# Side-chain replacements in a minibinder against sperm flagellar protein 1-like

The starting design was a 63-residue minibinder that laid two helices against a largely helical face of its target, sperm flagellar protein 1-like from the obscura group. All structures and binding outcomes here were predicted from models of the complex, not measured.

Target sequence (possibly one domain of the protein): MSRLTKLNDMEHLMLNHWLDTHDIKLDHHTRNQFRDALAIARVFEKIHPEVVDLHSYIPRTSVAMMIENWKIFNIRVLTKLNICISQTDMERLAVGAEGAIESLLYDLMVADYSLMMRFDSDKSFNHFDNVD

Starting binder: MTLEEDFQEFLKELDEIVKKYKKKWREAKKRGLSEEEAKRLDAELKKEVYEAHGRFGEKLNAH

The predicted pose of the binder on its target:
């Protein structure tokens, strides 16, 4: 059973607000692109370049290979955000199942608040990287 | 209270949660923020954000 379920009206309202804030378009063209995790990784890398390494991905056209990109995204990105998607979720995302991408984007929206906590403070004074 | 008013209050609540955790994060960094403490603050923020979403969802159902 998939754990990425359709959003209710409130969740759609909040997601649409967040999408507008980040200039993310969710139409039939982008929905088809978002079957491949690389497309989501590119969008999220634009918002939070510290979390995403695009070199881990090869563009995919088959569902089976799109699932492989979702596995990479799950391990490399979603674990850093304390989000976990199941094999069933990855399959639903790769086939473009109704509601799956919106549900994932909603979880990423919530994680965006966590990243706002960390990076707005650091950006105010330029970066301290990796050296303590 | 109208749905729009409820939504605007909800957005304000989220802003206050984020402001609270930005302050906590800054203070923890001054004390030498560990990776474990960073994960703990992240989990606490997410919990409060999801709880705020739940409260707003309950208000929608009551309307």

At one end of the interface, binder Phe7, Phe10 and Leu11 in helix 1, with Phe56 and Leu60 in helix 2, covered target Met10, Leu13, Met14 and His17. In the middle, binder Leu14, Val18, Leu45 and Val49 surrounded target Tyr113. At the other end, binder Tyr21, Lys22, Trp25 and Leu41 gathered around target Met117. Helix 2 also supplied hydrogen bonds from Asp42, Lys46 and His53.

Each variant was made from the best design so far, the incumbent, and compared with it.

## Trp25→Glu

Trp25→Glu in helix 1 was predicted to destabilize the complex severely. The tryptophan had rested against target Met117 and Arg118, whereas the variant had no reliable binding pose. Glutamate can pair with arginine in principle, but a small charged group was probably a poor substitute for the broad indole surface. The starting design remained the incumbent.

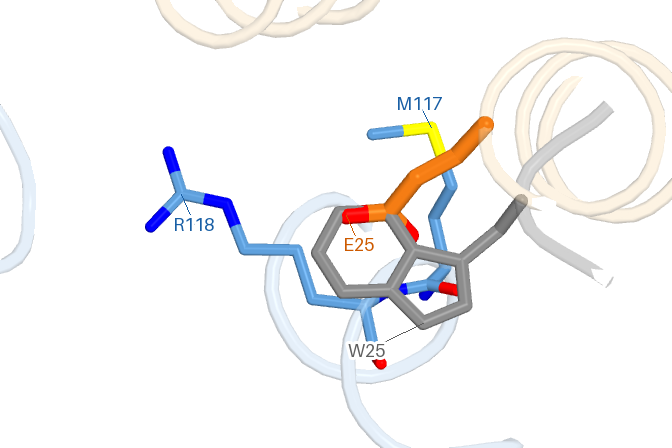
Binder Trp25→Glu, with the old side chain in gray, the new one in orange, and target Met117 and Arg118 in blue. Each close-up shows one of several predicted models, with close polar atoms joined by dashes; only those that persist from model to model count as bonds in the text.

## Leu45→Phe

The predicted effect of Leu45→Phe in helix 2 was about neutral. Phenylalanine touched target Tyr113, Ser114 and Met117, just as leucine had, but the pose shifted. Binder Phe10, Leu14 and Val18 gained contacts with target Met10, Met14 and Met117, respectively. Meanwhile, binder Val18 and Val49 lost target Tyr113, and binder His53 lost target Met14. The gains and losses apparently cancelled, and leucine was kept.

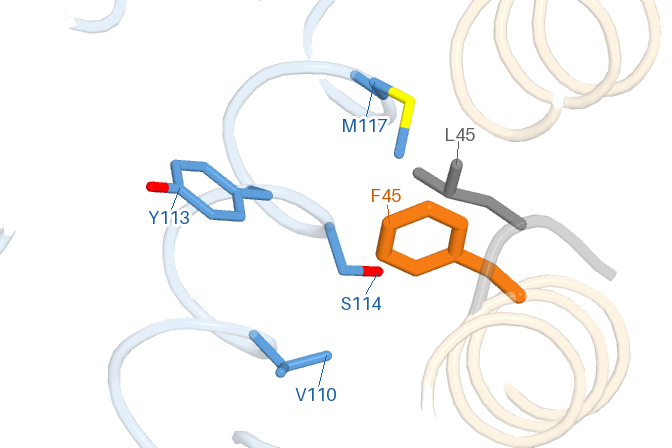
Binder Leu45→Phe beside target Val110, Tyr113, Ser114 and Met117.

## Lys29→Arg

Lys29→Arg in helix 1 had a strongly negative predicted effect. The lysine had made no consistent contact with the target, yet the variant could not be placed with confidence. Both side chains are positively charged, and the contacts did not explain the result. Lysine stayed.

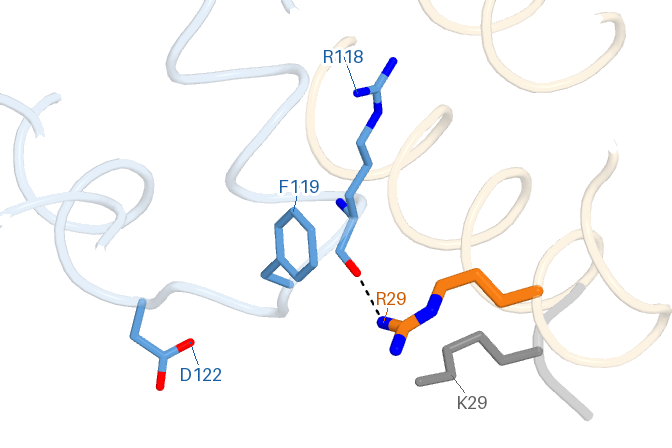
Binder Lys29→Arg, shown with target Arg118, Phe119 and Asp122.

## Asp42→Gly + Leu45→Ala

Together, Asp42→Gly + Leu45→Ala in helix 2 were predicted to destabilize the complex greatly. Binder Asp42 had hydrogen-bonded to target Ser114, and binder Leu45 had filled space beside target Tyr113, Ser114 and Met117. No dependable pose remained. Glycine removes the hydrogen-bonding side chain and tends to loosen helices, while alanine offers much less nonpolar surface than leucine. Either could have been responsible, and neither was kept.

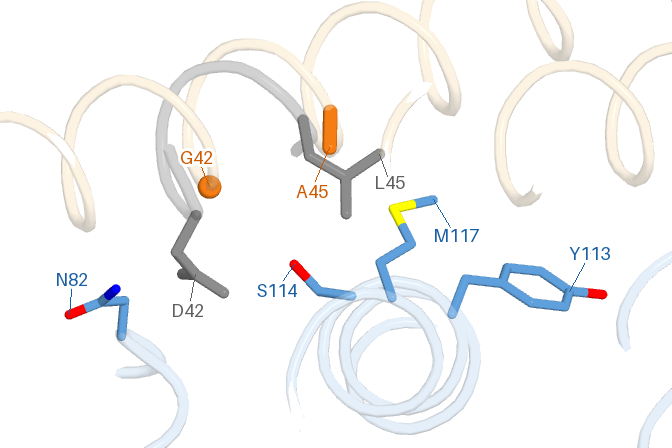
Binder Asp42→Gly + Leu45→Ala with target Asn82, Tyr113, Ser114 and Met117.

## Trp25→Tyr

For Trp25→Tyr, the predicted effect was again strongly negative. The packing against target Met117 and Arg118 gave way to an uncertain binding arrangement. Taken with the glutamate result, this suggested that aromatic character alone was insufficient and that the size and shape of the fused rings mattered. The incumbent kept its tryptophan.

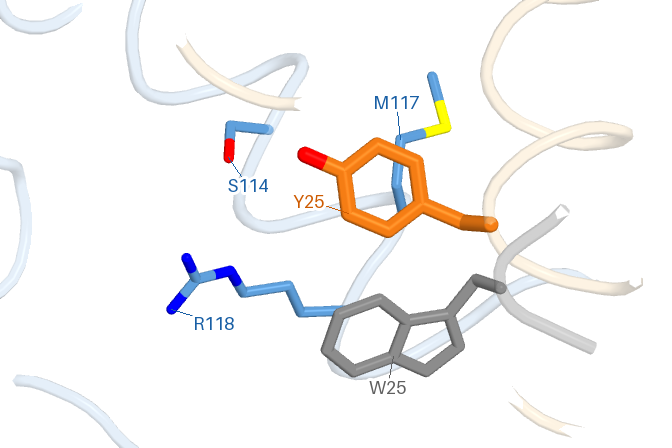
Binder Trp25→Tyr near target Ser114, Met117 and Arg118.

## Trp25→Val + Leu60→Asp

Trp25→Val + Leu60→Asp was predicted to destabilize the complex sharply and was dropped. These positions lay at opposite ends of the interface, with the tryptophan on target Met117 and Arg118 and the leucine on target Met10. The variant yielded no convincing pose. Losing the indole could have been enough, given the earlier replacements, so the cost of putting a carboxylate near the target methionine remained unknown.

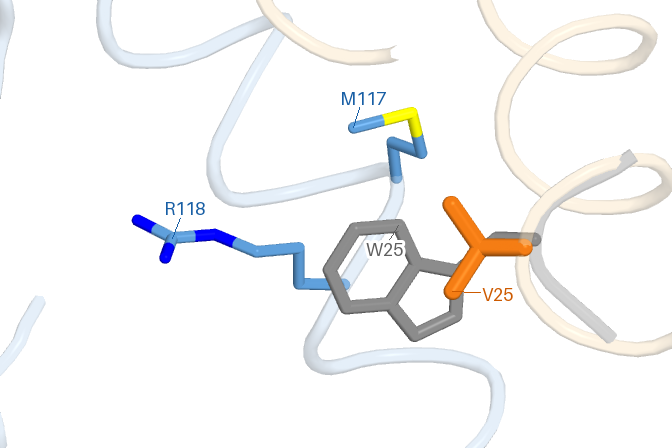
Binder Trp25→Val with target Met117 and Arg118, the variant superimposed on the earlier design's pose.

## Tyr21→Val + Leu60→Met

The pair Tyr21→Val + Leu60→Met had a large negative predicted effect. Binder Tyr21 in helix 1 had leaned on target Met117, and binder Leu60 near the end of helix 2 on target Met10. Afterwards the binder's placement was unresolved. Valine is shorter than tyrosine and its branching suits helices poorly, while methionine is more flexible than leucine, but this variant could not separate their effects. The starting design still stood.

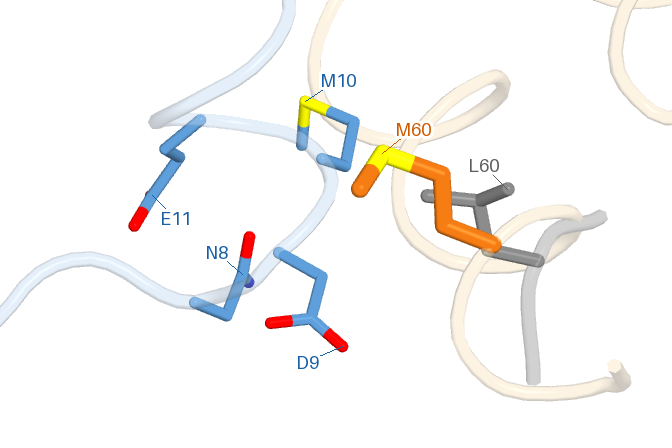
Binder Leu60→Met with target Asn8, Asp9, Met10 and Glu11, the variant overlaid on the earlier design's pose.

## Asp42→Thr

On its own, Asp42→Thr was predicted to destabilize the complex. Aspartate had formed a hydrogen bond with target Ser114, and the threonine model was too uncertain to assign contacts. Threonine can hydrogen-bond too, but its shorter reach and lack of charge may have made it a poorer partner for the serine. Aspartate was retained.

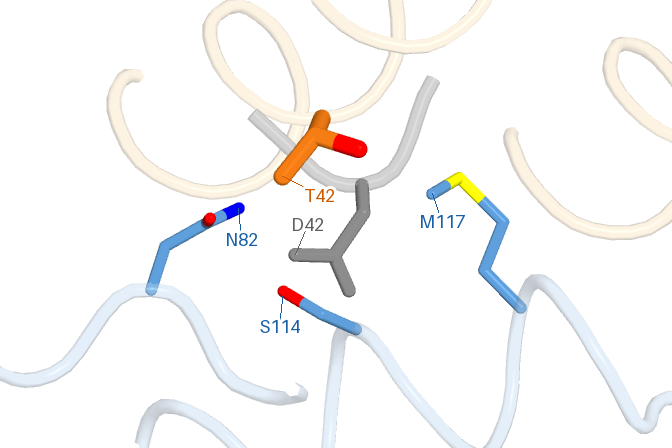
Binder Asp42→Thr alongside target Asn82, Ser114 and Met117.

## Leu60→Phe

Leu60→Phe was predicted to stabilize the complex, and this variant became the incumbent. Leucine had reached only target Met10, whereas phenylalanine also lay against target Asp9 and Leu13. The larger, flat ring thus spanned neighboring turns of the target helix. It plausibly helped by burying more surface at the edge of the interface while preserving the original contact.

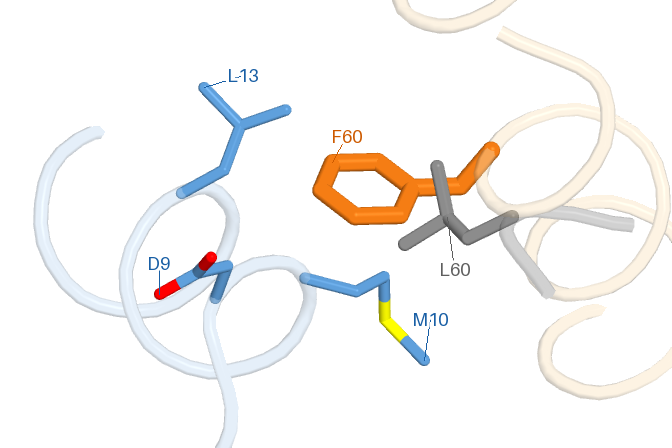
Binder Leu60→Phe beside target Asp9, Met10 and Leu13.

## His53→Gln

The predicted effect of His53→Gln in helix 2 was positive, and it was carried forward with Phe60. In the incumbent, histidine had touched target Met14 and hydrogen-bonded to target Tyr106 and Tyr113. Glutamine kept the Met14 contact and the Tyr106 bond but gave up the Tyr113 bond. Binder Trp25 also lost a hydrogen bond to the backbone of target Arg118.

These losses did not explain the improvement. The flexible amide may have met the target's Tyr106 with better geometry, though that is conjecture.

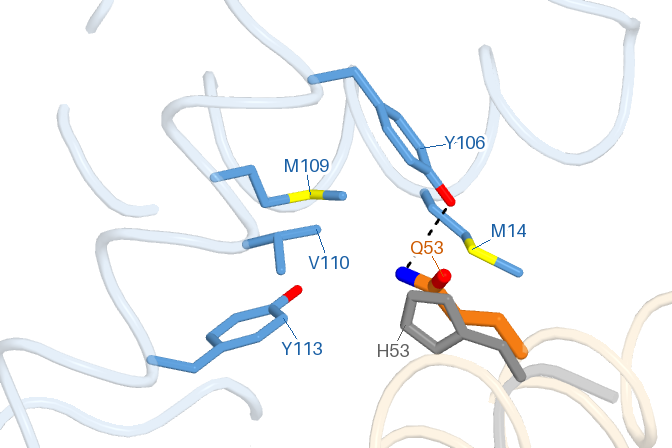
Binder His53→Gln among target Met14, Tyr106, Met109, Val110 and Tyr113.

## Val18→Lys + Phe60→Met

Combining Val18→Lys + Phe60→Met was predicted to destabilize the complex severely. In the incumbent, Val18 in helix 1 had sat against target Met116 and Phe125, and the binder's Phe60 had covered target Asp9, Met10 and Leu13. No well-defined pose emerged for the variant. A charge introduced among nonpolar neighbors and the loss of the ring were both plausible causes. Neither replacement was adopted.

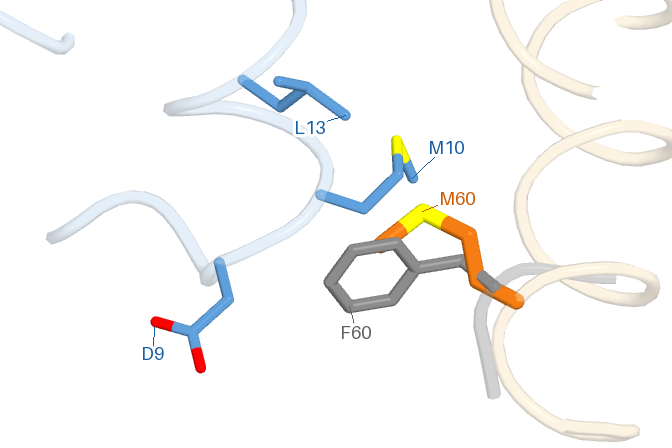
Binder Phe60→Met with target Asp9, Met10 and Leu13, the variant placed on the earlier design's pose.

## Lys46→Met + Val49→Leu

Lys46→Met + Val49→Leu in helix 2 had a positive predicted effect, and both joined Gln53 and Phe60 in the incumbent. Lysine had hydrogen-bonded to the backbone of target Leu81, while methionine instead settled against target Val110 and Ser114. Leucine preserved valine's contact with target Tyr113.

Elsewhere, binder Trp25 regained its bond to the backbone of target Arg118, and binder Gln53 reached target Met10. Binder Leu45, Tyr50 and Phe56 lost contact with target Ser114, Val110 and Met14, respectively. Better nonpolar packing and leucine's greater preference for helices may both have contributed, but neither replacement was tested alone.

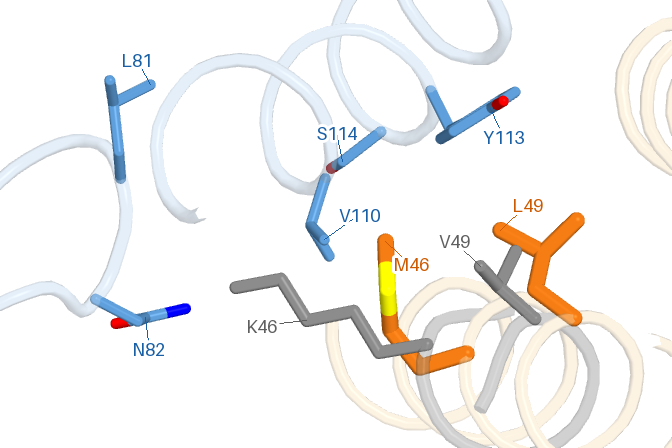
Binder Lys46→Met + Val49→Leu with target Leu81, Asn82, Val110, Tyr113 and Ser114.

## Phe7→Val + Phe56→Leu

With Phe7→Val + Phe56→Leu, the predicted effect was strongly negative. Binder Phe7 had covered target Leu13, Met14 and His17 from helix 1, while binder Phe56 had met target Met10 and Leu13 from helix 2. The variant lacked a trustworthy pose. Shrinking both side chains probably left this largely nonpolar patch poorly covered, although their separate shares were unknown. Both rings were kept.

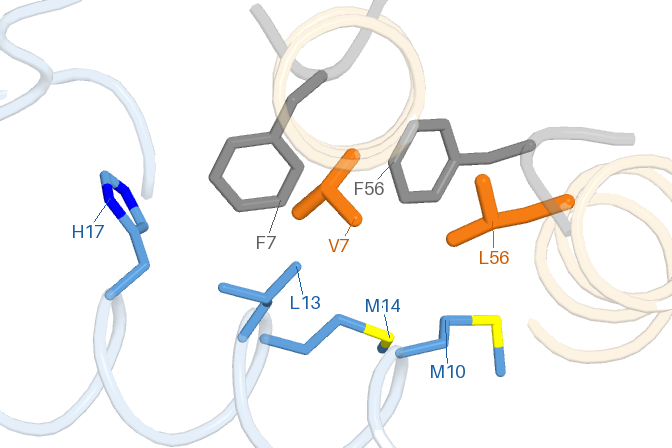
Binder Phe7→Val + Phe56→Leu opposite target Met10, Leu13, Met14 and His17.

## Leu11→Tyr + Asp15→Asn

Leu11→Tyr + Asp15→Asn in helix 1 was predicted to destabilize the complex, leaving the incumbent in place. Tyrosine kept leucine's contact with target His17 and added target Phe125 and Asn126. Asparagine removed a negative charge close to target Asp129 and only grazed target Ser124, Phe125 and Asn126. Binder Leu41 also gained a contact with target Met117.

Added contacts and less charge repulsion would ordinarily look helpful, so they did not account for the outcome. One possibility is that engaging this stretch near the target's C-terminus cost more in flexibility than it returned in packing.

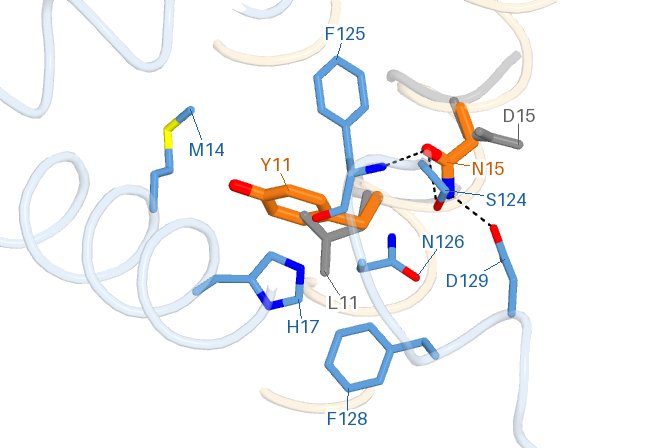
Binder Leu11→Tyr + Asp15→Asn with target residues including His17, Ser124, Phe125, Asn126 and Asp129.

## Phe7→Thr

Phe7→Thr had a large negative predicted effect and was discarded. Where the ring had bridged target Leu13, Met14 and His17, threonine left the binder without a credible pose. This single replacement isolated the importance of position 7. Consistent with the earlier pair containing valine, a small, branched side chain seemed unable to cover that patch.

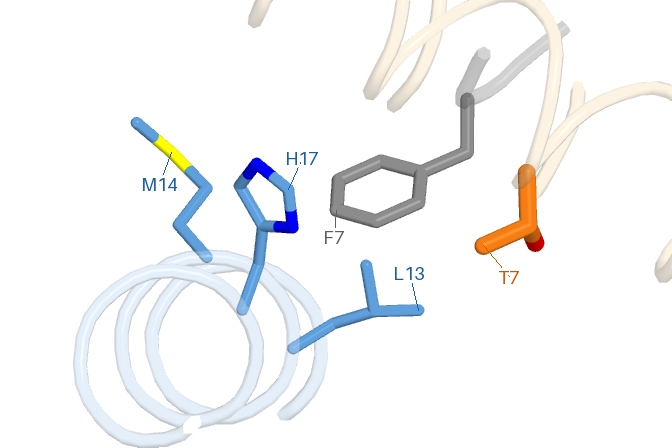
Binder Phe7→Thr facing target Leu13, Met14 and His17.

## Tyr21→Val

Tyr21→Val alone was predicted to destabilize the complex, so tyrosine stayed. Valine still touched target Met117, as tyrosine had. Neighboring binder Lys22 lost its contact with target Met116 and gained a hydrogen bond to the backbone of target Phe119. Aromatic rings often interact favorably with methionine sulfur, so valine probably made a poorer contact with the same partner.

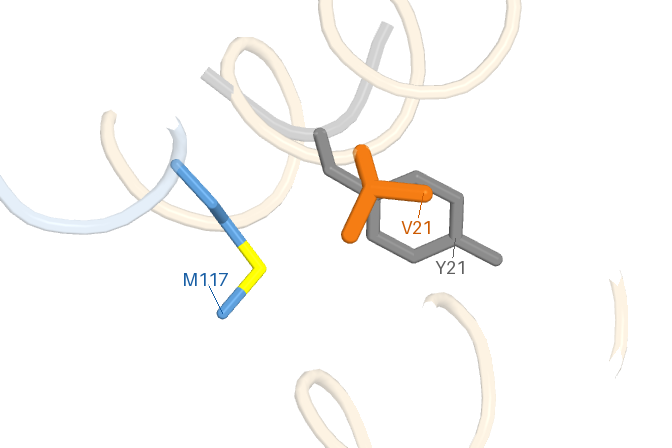
Binder Tyr21→Val next to target Met117.

## The final design

The best design overall carried Lys46→Met + Val49→Leu + His53→Gln + Leu60→Phe. Its interface was modeled with confidence, and the predicted effect relative to the start was strongly positive.

Final binder: MTLEEDFQEFLKELDEIVKKYKKKWREAKKRGLSEEEAKRLDAELMKELYEAQGRFGEKFNAH

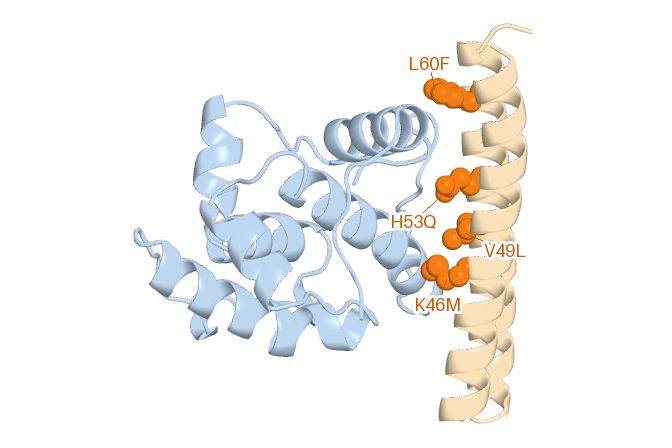
The whole final complex, with the target in pale blue, the binder in pale orange, and side chains that differ from the start as orange spheres.

## What this target wants from a binder

The predictions favored large aromatic side chains at both ends of the interface. Binder Phe7, Phe56 and Phe60 covered the target helix bearing Met10, Leu13 and Met14, while binder Tyr21 and Trp25 lay against target Met117. Single replacements supported each of these choices except Phe56, and even tyrosine could not stand in for Trp25.

Between those ends, the favored design used aliphatic side chains: binder Leu14, Val18, Leu45 and Leu49 around target Tyr113, and binder Met46 against target Val110 and Ser114. A ring at binder position 45 brought no predicted advantage. The preferred polar partners were binder Asp42 for target Ser114 and binder Gln53 for target Tyr106.

The predictions argued against shrinking the aromatic residues, shortening binder Asp42, or using arginine at binder position 29. New charges at nonpolar contacts also looked risky, though the evidence at binder positions 18 and 60 came only from paired replacements. Overall, the models favored close coverage of the target's methionine-rich helices, and extra contacts or hydrogen bonds did not by themselves ensure better predicted binding.